Designing a minibinder against an SMI1/KNR4 family protein

A loop phenylalanine, flanked by an isoleucine and a glutamate, marks the binding site on this target, an SMI1/KNR4 family protein from Gammaproteobacteria. All structures and binding effects here are computed predictions, not experimental measurements.

Target sequence: MLLELTEIESKLHEKFSIFEGDMDDLTMKKGGFSIDEVGTLEKRLNITLHDKFKKFVLNYNLNNFSLGSFMFGNGGSYLDKLFELNSKNDLIQWWGEGERPKNLLLVTYNDPYSVLLEVDSGRIYAITDESDLNNIKPISFDFCFFFRGVGTSFLNKIDATDVEKLVGSEDKFFWSCL

Starting minibinder, 74 residues: SVLEAEAELGGSPYMIRMLARLRRVVESFMRRTGHEAEADRAYRELLERLKAEGITTLAKAELVMYDVLVPYAN

This is the structural model for those sequences.
């Protein structure tokens, strides 16, 4: 059984709050992002976010947060990190040469994995620098199922095969390698 | 020594960053809970468990650190 989002939030707080600021990135911050903040990100990246992902960030604050080694906000703003990771730079781009594919957005990472949202379908993929973007399989139905899969795997020690079925993974390696 | 235990876990950039974070948390927590004198021992216990269990990811290491530190929480 996958944990609900509120259960993940509560369990993270229960387990890690005793560290009083030393591990603030393992507990979720209160609130969500504003409609204006999300709209600004969409304009800067020239995309329309999938409705399920947008609803998620309007309700859950991913600033300075990691879940099961997946990084969302690295010591700061998650939305700024999203812009940074999905914009062209001189060093390393998860998509390689040229422009970012318009239908894909990196939404979190856990080295060596970049986790991608397909903006039209809402499906989630995981890639490495060795992946062929033309031959990838989804690792979950949508961002919420991905998040719940990671949270459940981190908090409850569930079998990878069960997680794969519950989140709708068509990939056989990602969840077993966590 | 702590340095030797850290070296046995490997020197990748990821591992270096992971160990630095774990050390900072252990030292801060042990100081705040009145166990500063035991901080090096707690950190060495953490490192030995990471080595013995073959743990190479931050998420798993943080679970082990919780187990090591929770006895000092009161």
């Amino acid at each position: 059984m996958l944990l609900e989002l509120t259960e993940i939030e509560s369990k993270l707080h229960e387990k890690f709050s005793i560290f009083e600021g030393d591990m603030d990135d393992l507990t979720m911050k209160k609130g969500g992002f504003s409609i204006d903040e999300v709209g600004t990100l969409e304009k800067r990246l020239n995309i329309t976010l999938h409705d399920k992902f947008k609803k998620f960030v309007l309700n859950y604050n991913l600033n300075n947060f990691s879940l099961g080694s997946f990084m969302f906000g690295n010591g700061g703003s998650y939305l700024d990190k999203l812009f940074e990771l999905n914009s062209k730079n001189d060093l390393i781009q998860w998509w390689g040469e040229g422009e970012r594919p318009k239908n894909l957005l990196l939404v979190t990472y856990n080295d060596p994995y970049s986790v991608l949202l397909e903006v039209d379908s809402g499906r989630i993929y995981a890639i490495t620098d060795e992946s062929d973007l033309n031959n990838i399989k989804p690792i979950s139905f949508d961002f919420c199922f991905f998040f719940r899969g990671v949270g459940t795997s981190f908090l409850n020690k569930i079998d990878a095969t069960d997680v794969e079925k519950l989140v709708g993974s068509e990939d056989k390696f990602f969840w077993s390698c966590l | 020594s702590v340095l030797e235990a850290e070296a046995e876990l490997g020197g990748s950039p990821y591992m270096i960053r992971m160990l630095a974070r774990l050390r900072r948390v252990v030292e801060s927590f042990m100081r705040r809970t009145g166990h500063e004198a035991e901080a090096d021992r707690a950190y060495r216990e953490l490192l030995e468990r990471l080595k013995a269990e073959g743990i190479t990811t931050l998420a798993k290491a943080e679970l082990v650190m919780y187990d090591v530190l929770v006895p000092y929480a009161n």

The binder's second helix meets target I18, F19 and M23 and the acidic E20, D22 and D25. Its fourth helix also covers target F19 and extends to S69 and F154. Each variant is made from and compared with the reference, the best design so far.

What happens with R32S in the second helix and L58V and M65R in the fourth?

Result: A large predicted loss, with no reliable pose. Serine is too short to keep binder R32's salt bridges to target E20 and D22, and R65 puts a charge where methionine lay against target M23. Either could be responsible, and L58V cannot be judged separately.

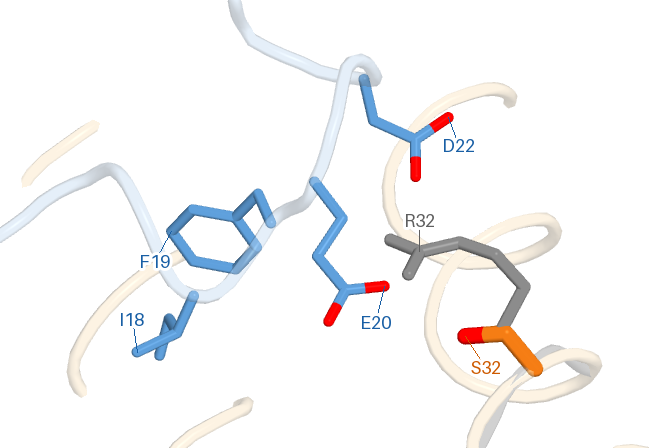
R32S is overlaid on the reference pose near target F19, E20 and D22, with the old side chain gray, the new orange and the target blue. Dashes in these pictures mark polar contacts in a single prediction; the description keeps to bonds found in a majority of the models.

How does the binder fare with Y14E, F29I and L63A?

Result: The modelled interaction gets much weaker, and placement becomes uncertain. Binder Y14 has no consistent contact, but F29 rests on target I18 and F19, and binder L63 on target K15 and F154. Shrinking both probably removes hydrophobic support from both helices.

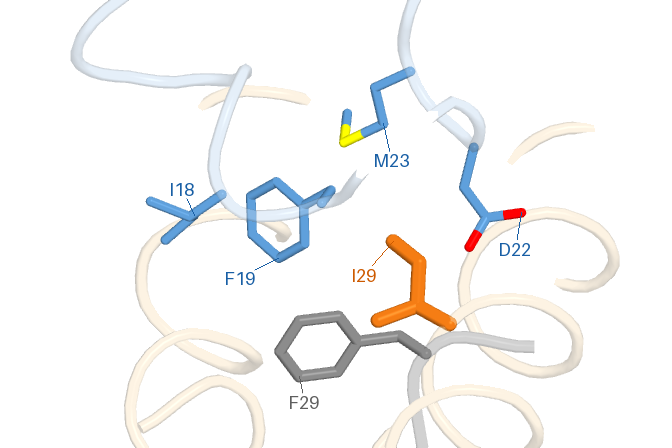
F29I is shown with target I18, F19, D22 and M23.

What if F29I and L63A come with A59S instead?

Result: Again there is a large predicted loss and no dependable pose. A59S adds a hydroxyl beside target G68, S69 and F154. The repeated outcome casts suspicion on the shared pair, without separating F29I from L63A.

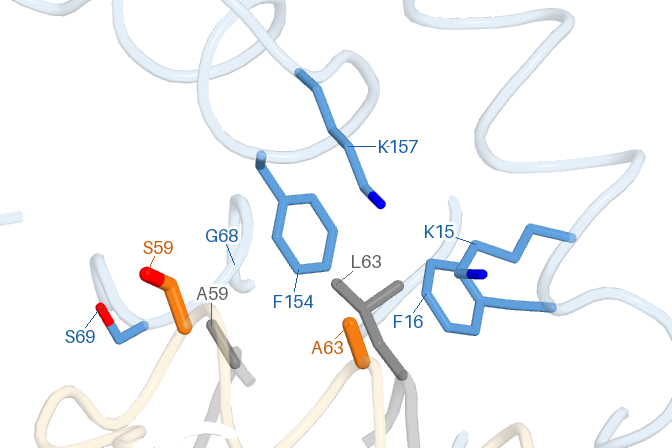
A59S and L63A appear with target K15, G68, S69 and F154.

What comes of R24Y in the second helix, T57S in a loop and L58V just after it?

Result: A large predicted gain. Binder L58 only grazed target S69, whereas V58 settles against target M71 and N74. Binder Y24, at a previously unengaged position, brushes target D22, and the light contact of binder position 57 moves from target S69 to M71.

Nearby, binder A59 loses target G68 but gains M71, and binder K60 reaches target S69 and hydrogen-bonds to N110. Better seating of the fourth helix may explain the gain, though no replacement is isolated. All three are carried forward in the new reference.

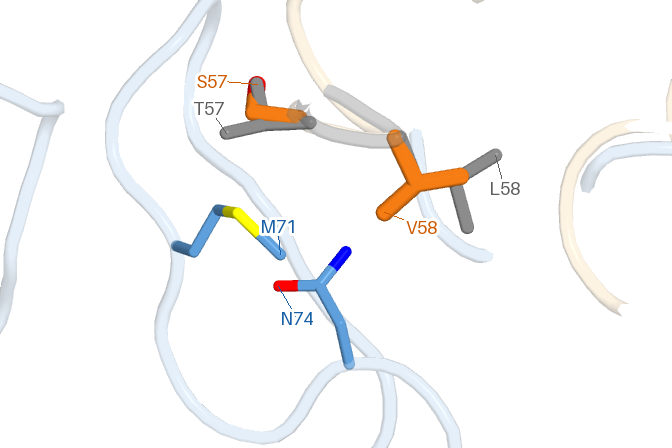
L58V and T57S are shown by target M71 and N74, with the old binder overlaid on the new pose.

How does the fourth helix respond to K60N, L63M and V70G?

Result: The variant underperforms in silico and adopts a different pose. Binder M63 still lies on target F16 and F154, and binder position 70 stays marginal. The shorter N60 lacks lysine's hydrogen bonds to target N110 and the D111 backbone, which may contribute.

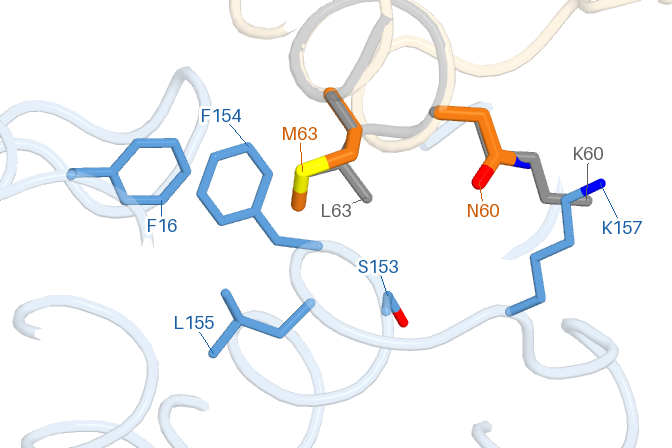
L63M and K60N appear in the variant's pose with target F16, S153, F154 and L155.

What do R21M, F29K and Y66E do together?

Result: The modelled interaction gets far weaker, leaving no trustworthy pose. Methionine cannot keep binder R21's salt bridge to target D25. Charges also replace the binder rings that covered target F16, I18 and F19, probably a poor match for that nonpolar patch.

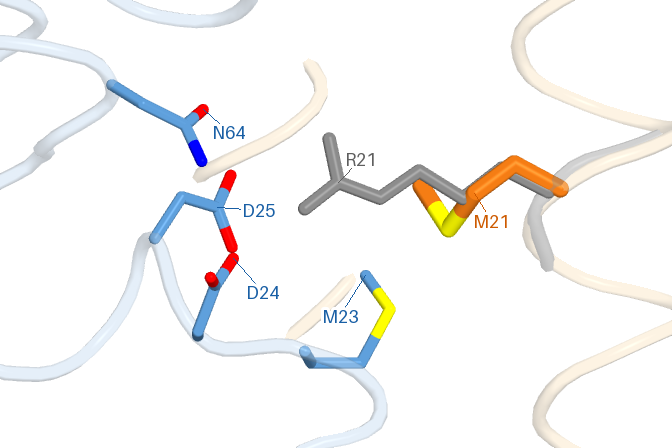
R21M is overlaid on the reference pose near target M23 and D25.

What follows from rearranging charges with R21L, R32K and E62R?

Result: A predicted loss. Binder L21 gives up target M23 and D25, although binder R62 now pairs with that aspartate. Binder K32 keeps a salt bridge to target D22 but loses E20 and the I18 backbone, and binder V25 leaves target F19 and M23. The new ion pair apparently cannot make up for all this.

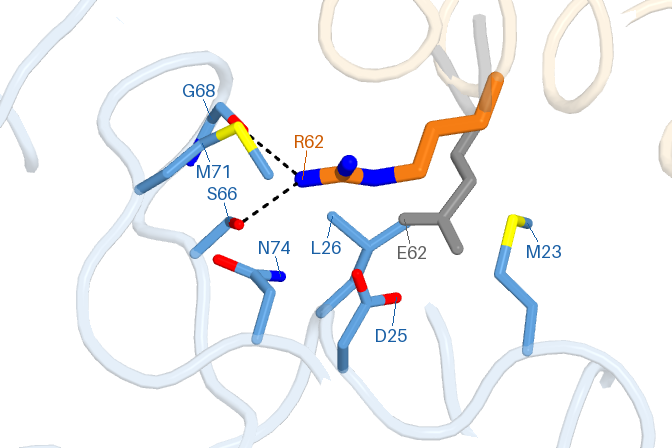
E62R is shown with target M23, D25, L26 and S66.

Where do A59R, K60L and E62L lead?

Result: This variant underperforms by a wide margin in silico and cannot be placed reliably. Arginine may be too bulky where binder A59 fits against target S69 and M71, and L60 cannot form lysine's side-chain hydrogen bonds.

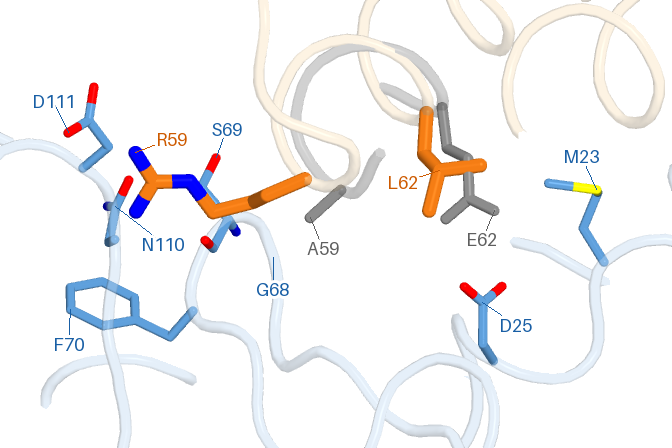
A59R and E62L are overlaid on the reference pose near target M23, D25, G68 and S69.

What about V58M, E62D and L69I, all in the fourth helix?

Result: The predicted loss is large, and the pose shifts. Binder M58 leaves target M71 and N74 for S69, while binder D62 trades packing on target M23 and L26 for a hydrogen bond to S69. Binder I69 keeps target F19, but binder V25 loses it. Even chemically conservative replacements seem able to unseat the neighboring helix.

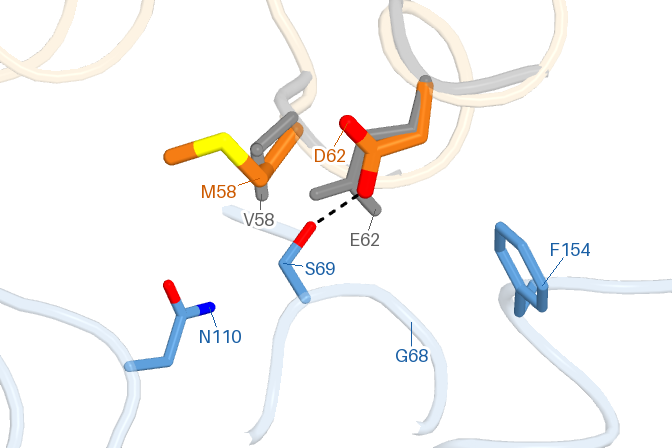
E62D and V58M appear in the variant's pose with target G68, S69, N110 and F154.

How do E62A, L63E and M65L compare with the reference?

Result: The modelled interaction gets much weaker, and no clear pose emerges. Binder L63 sits against target F16, G68 and F154, and burying a carboxylate between aromatic rings is costly. L63E is therefore the likeliest cause, though it is not tested alone.

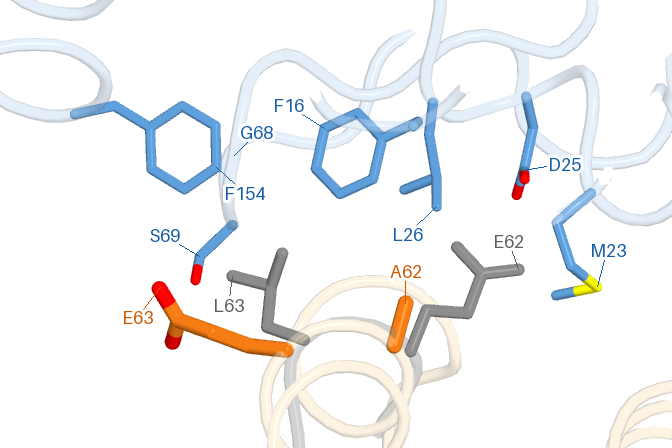
L63E and E62A are overlaid on the reference pose near target F16, M23, L26 and F154.

And if M65L is combined with E62G and L69A?

Result: The variant outperforms the reference in silico, with a shifted pose. Binder E62 lay on target M23 and L26 but close to the like-charged D25, whereas glycine only skims target F16 and M23. Binder L65 loses target M23, though both it and binder A69 keep target F19.

Binder Y24 now rests on target D22, whose backbone accepts a hydrogen bond from binder R21, and binder A59 moves from target S69 and M71 to G68. Less repulsion and less bulk may together let the helices reseat, but removing the charge is no guarantee, as the variants with R62, L62 and A62 show. All three replacements join the reference.

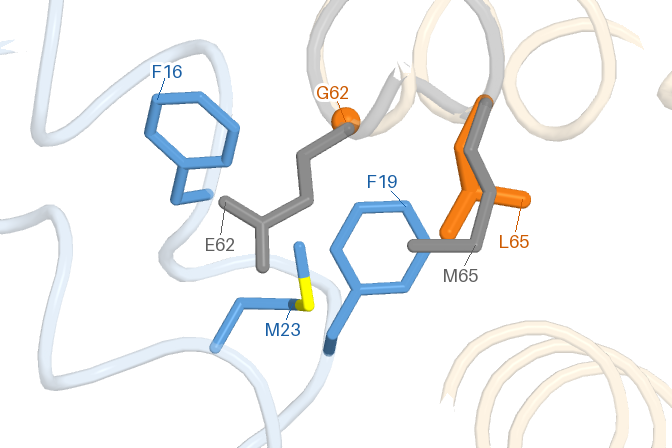
E62G and M65L appear in the variant's pose with target F16, F19 and M23.

What is the effect of G11A in a loop, together with A59E and K60E?

Result: The modelled interaction gets weaker. Binder position 11 has no lasting contact either way. Binder E59 adds contact with target L26 and a hydrogen bond to S69, but binder E60 largely lets go of target F154. That lost packing, or partial burial of E59's charge, may outweigh the additions.

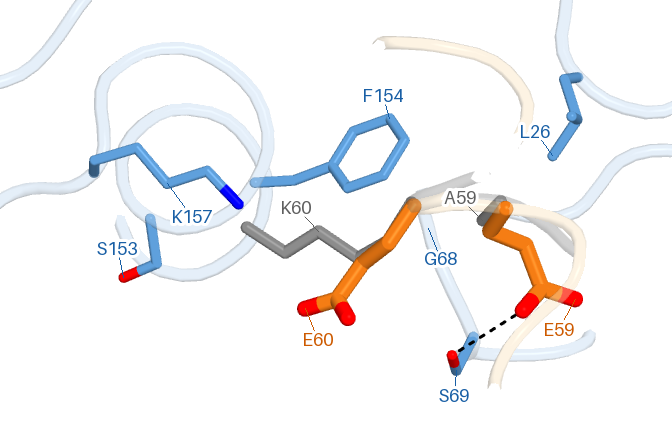
A59E and K60E are shown with target L26, S69, F154 and K157.

What happens when F29Y and A59S add hydroxyls and Y66F removes one?

Result: Predicted binding is essentially unchanged. Binder F66 keeps target E14, K15 and I18, suggesting that the ring matters more than the hydroxyl. Binder S59 gains a hydrogen bond to target S69, while binder Y29 loses target I18 and binder S28 loses its bond to target D22. These effects may cancel, and the reference stays.

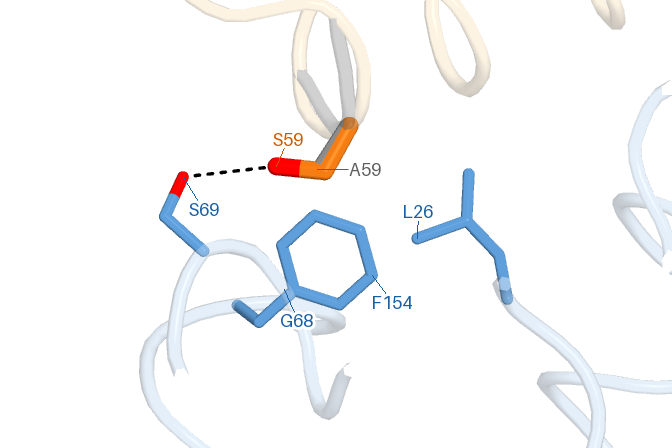
A59S is shown with target L26, G68, S69 and F154.

How does the interface take R21Y, A59Y and K60V?

Result: It suffers a large predicted loss. Binder Y21 keeps the hydrogen bond to the target D22 backbone but forfeits the D25 salt bridge. Binder V60 stays on target F154, and binder Y59 additionally reaches target L12, F16, L26 and L155. The contacts alone do not explain so large a drop, though the missing salt bridge or crowding by Y59 may contribute.

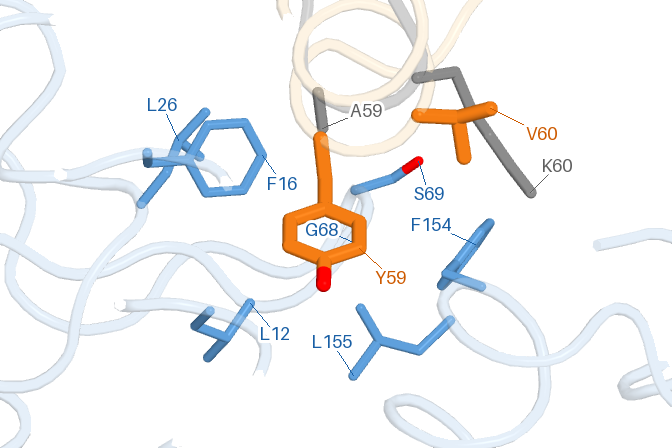
A59Y and K60V appear with target L12, F16, L26, F154 and L155.

What do V25Y, R32N and Y66Q bring?

Result: The variant falls far short of the reference in silico, with no convincing pose. Tyrosine may crowd binder V25's place against target F19, D22 and M23. Asparagine lacks the charge and reach with which binder R32 holds target E20 and the adjacent backbone, and glutamine removes the ring lying on target E14, K15 and I18.

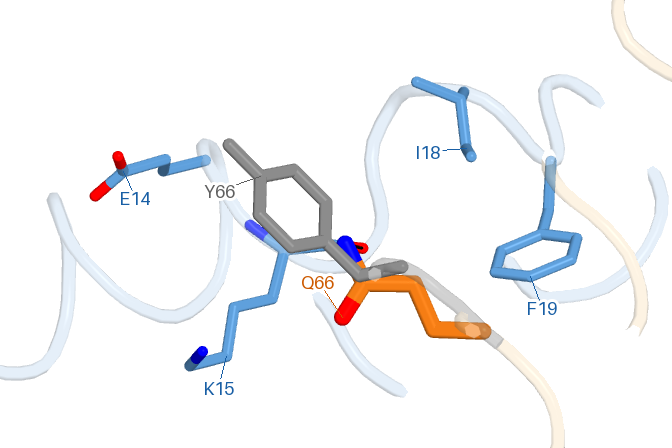
Y66Q is shown with target E14, K15, I18 and F19.

The best design overall carries R24Y, T57S, L58V, E62G, M65L and L69A. It has a confidently modelled interface and shows a large predicted gain over the start.

Final sequence: SVLEAEAELGGSPYMIRMLARLRYVVESFMRRTGHEAEADRAYRELLERLKAEGITSVAKAGLVLYDVAVPYAN

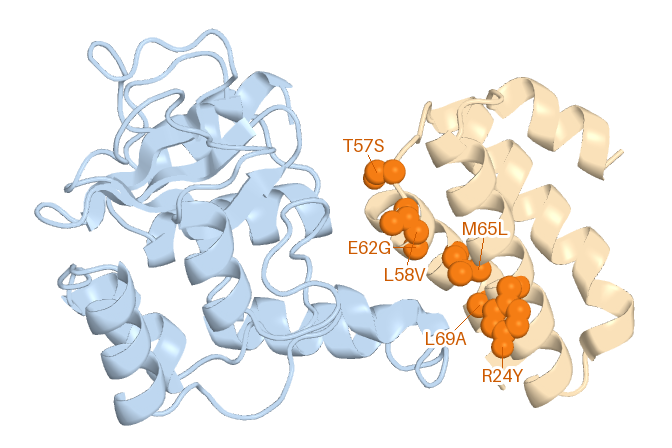
The final complex shows the target in pale blue and the binder in pale orange, with side chains that differ from the start as orange spheres.

The predictions favor a binder that covers the target's F16, I18, F19, M23 and F154 with nonpolar side chains: a compact valine at binder position 25, aromatic rings at 29 and 66, and leucine at 63. Along the acidic edge, they favor arginines at binder positions 21 and 32 to pair with target D25 and E20, while binder Y24 and S28 meet target D22.

In the fourth helix, the preferred combination is modest in size, with binder V58, A59, G62, L65 and A69, and keeps lysine at 60. Because replacements come in groups, each preference is an inference. On that evidence, the predictions argue against losing either arginine, putting bulk at binder position 25 or 59, shrinking 29 and 63 together, or placing charges on the target's hydrophobic patch.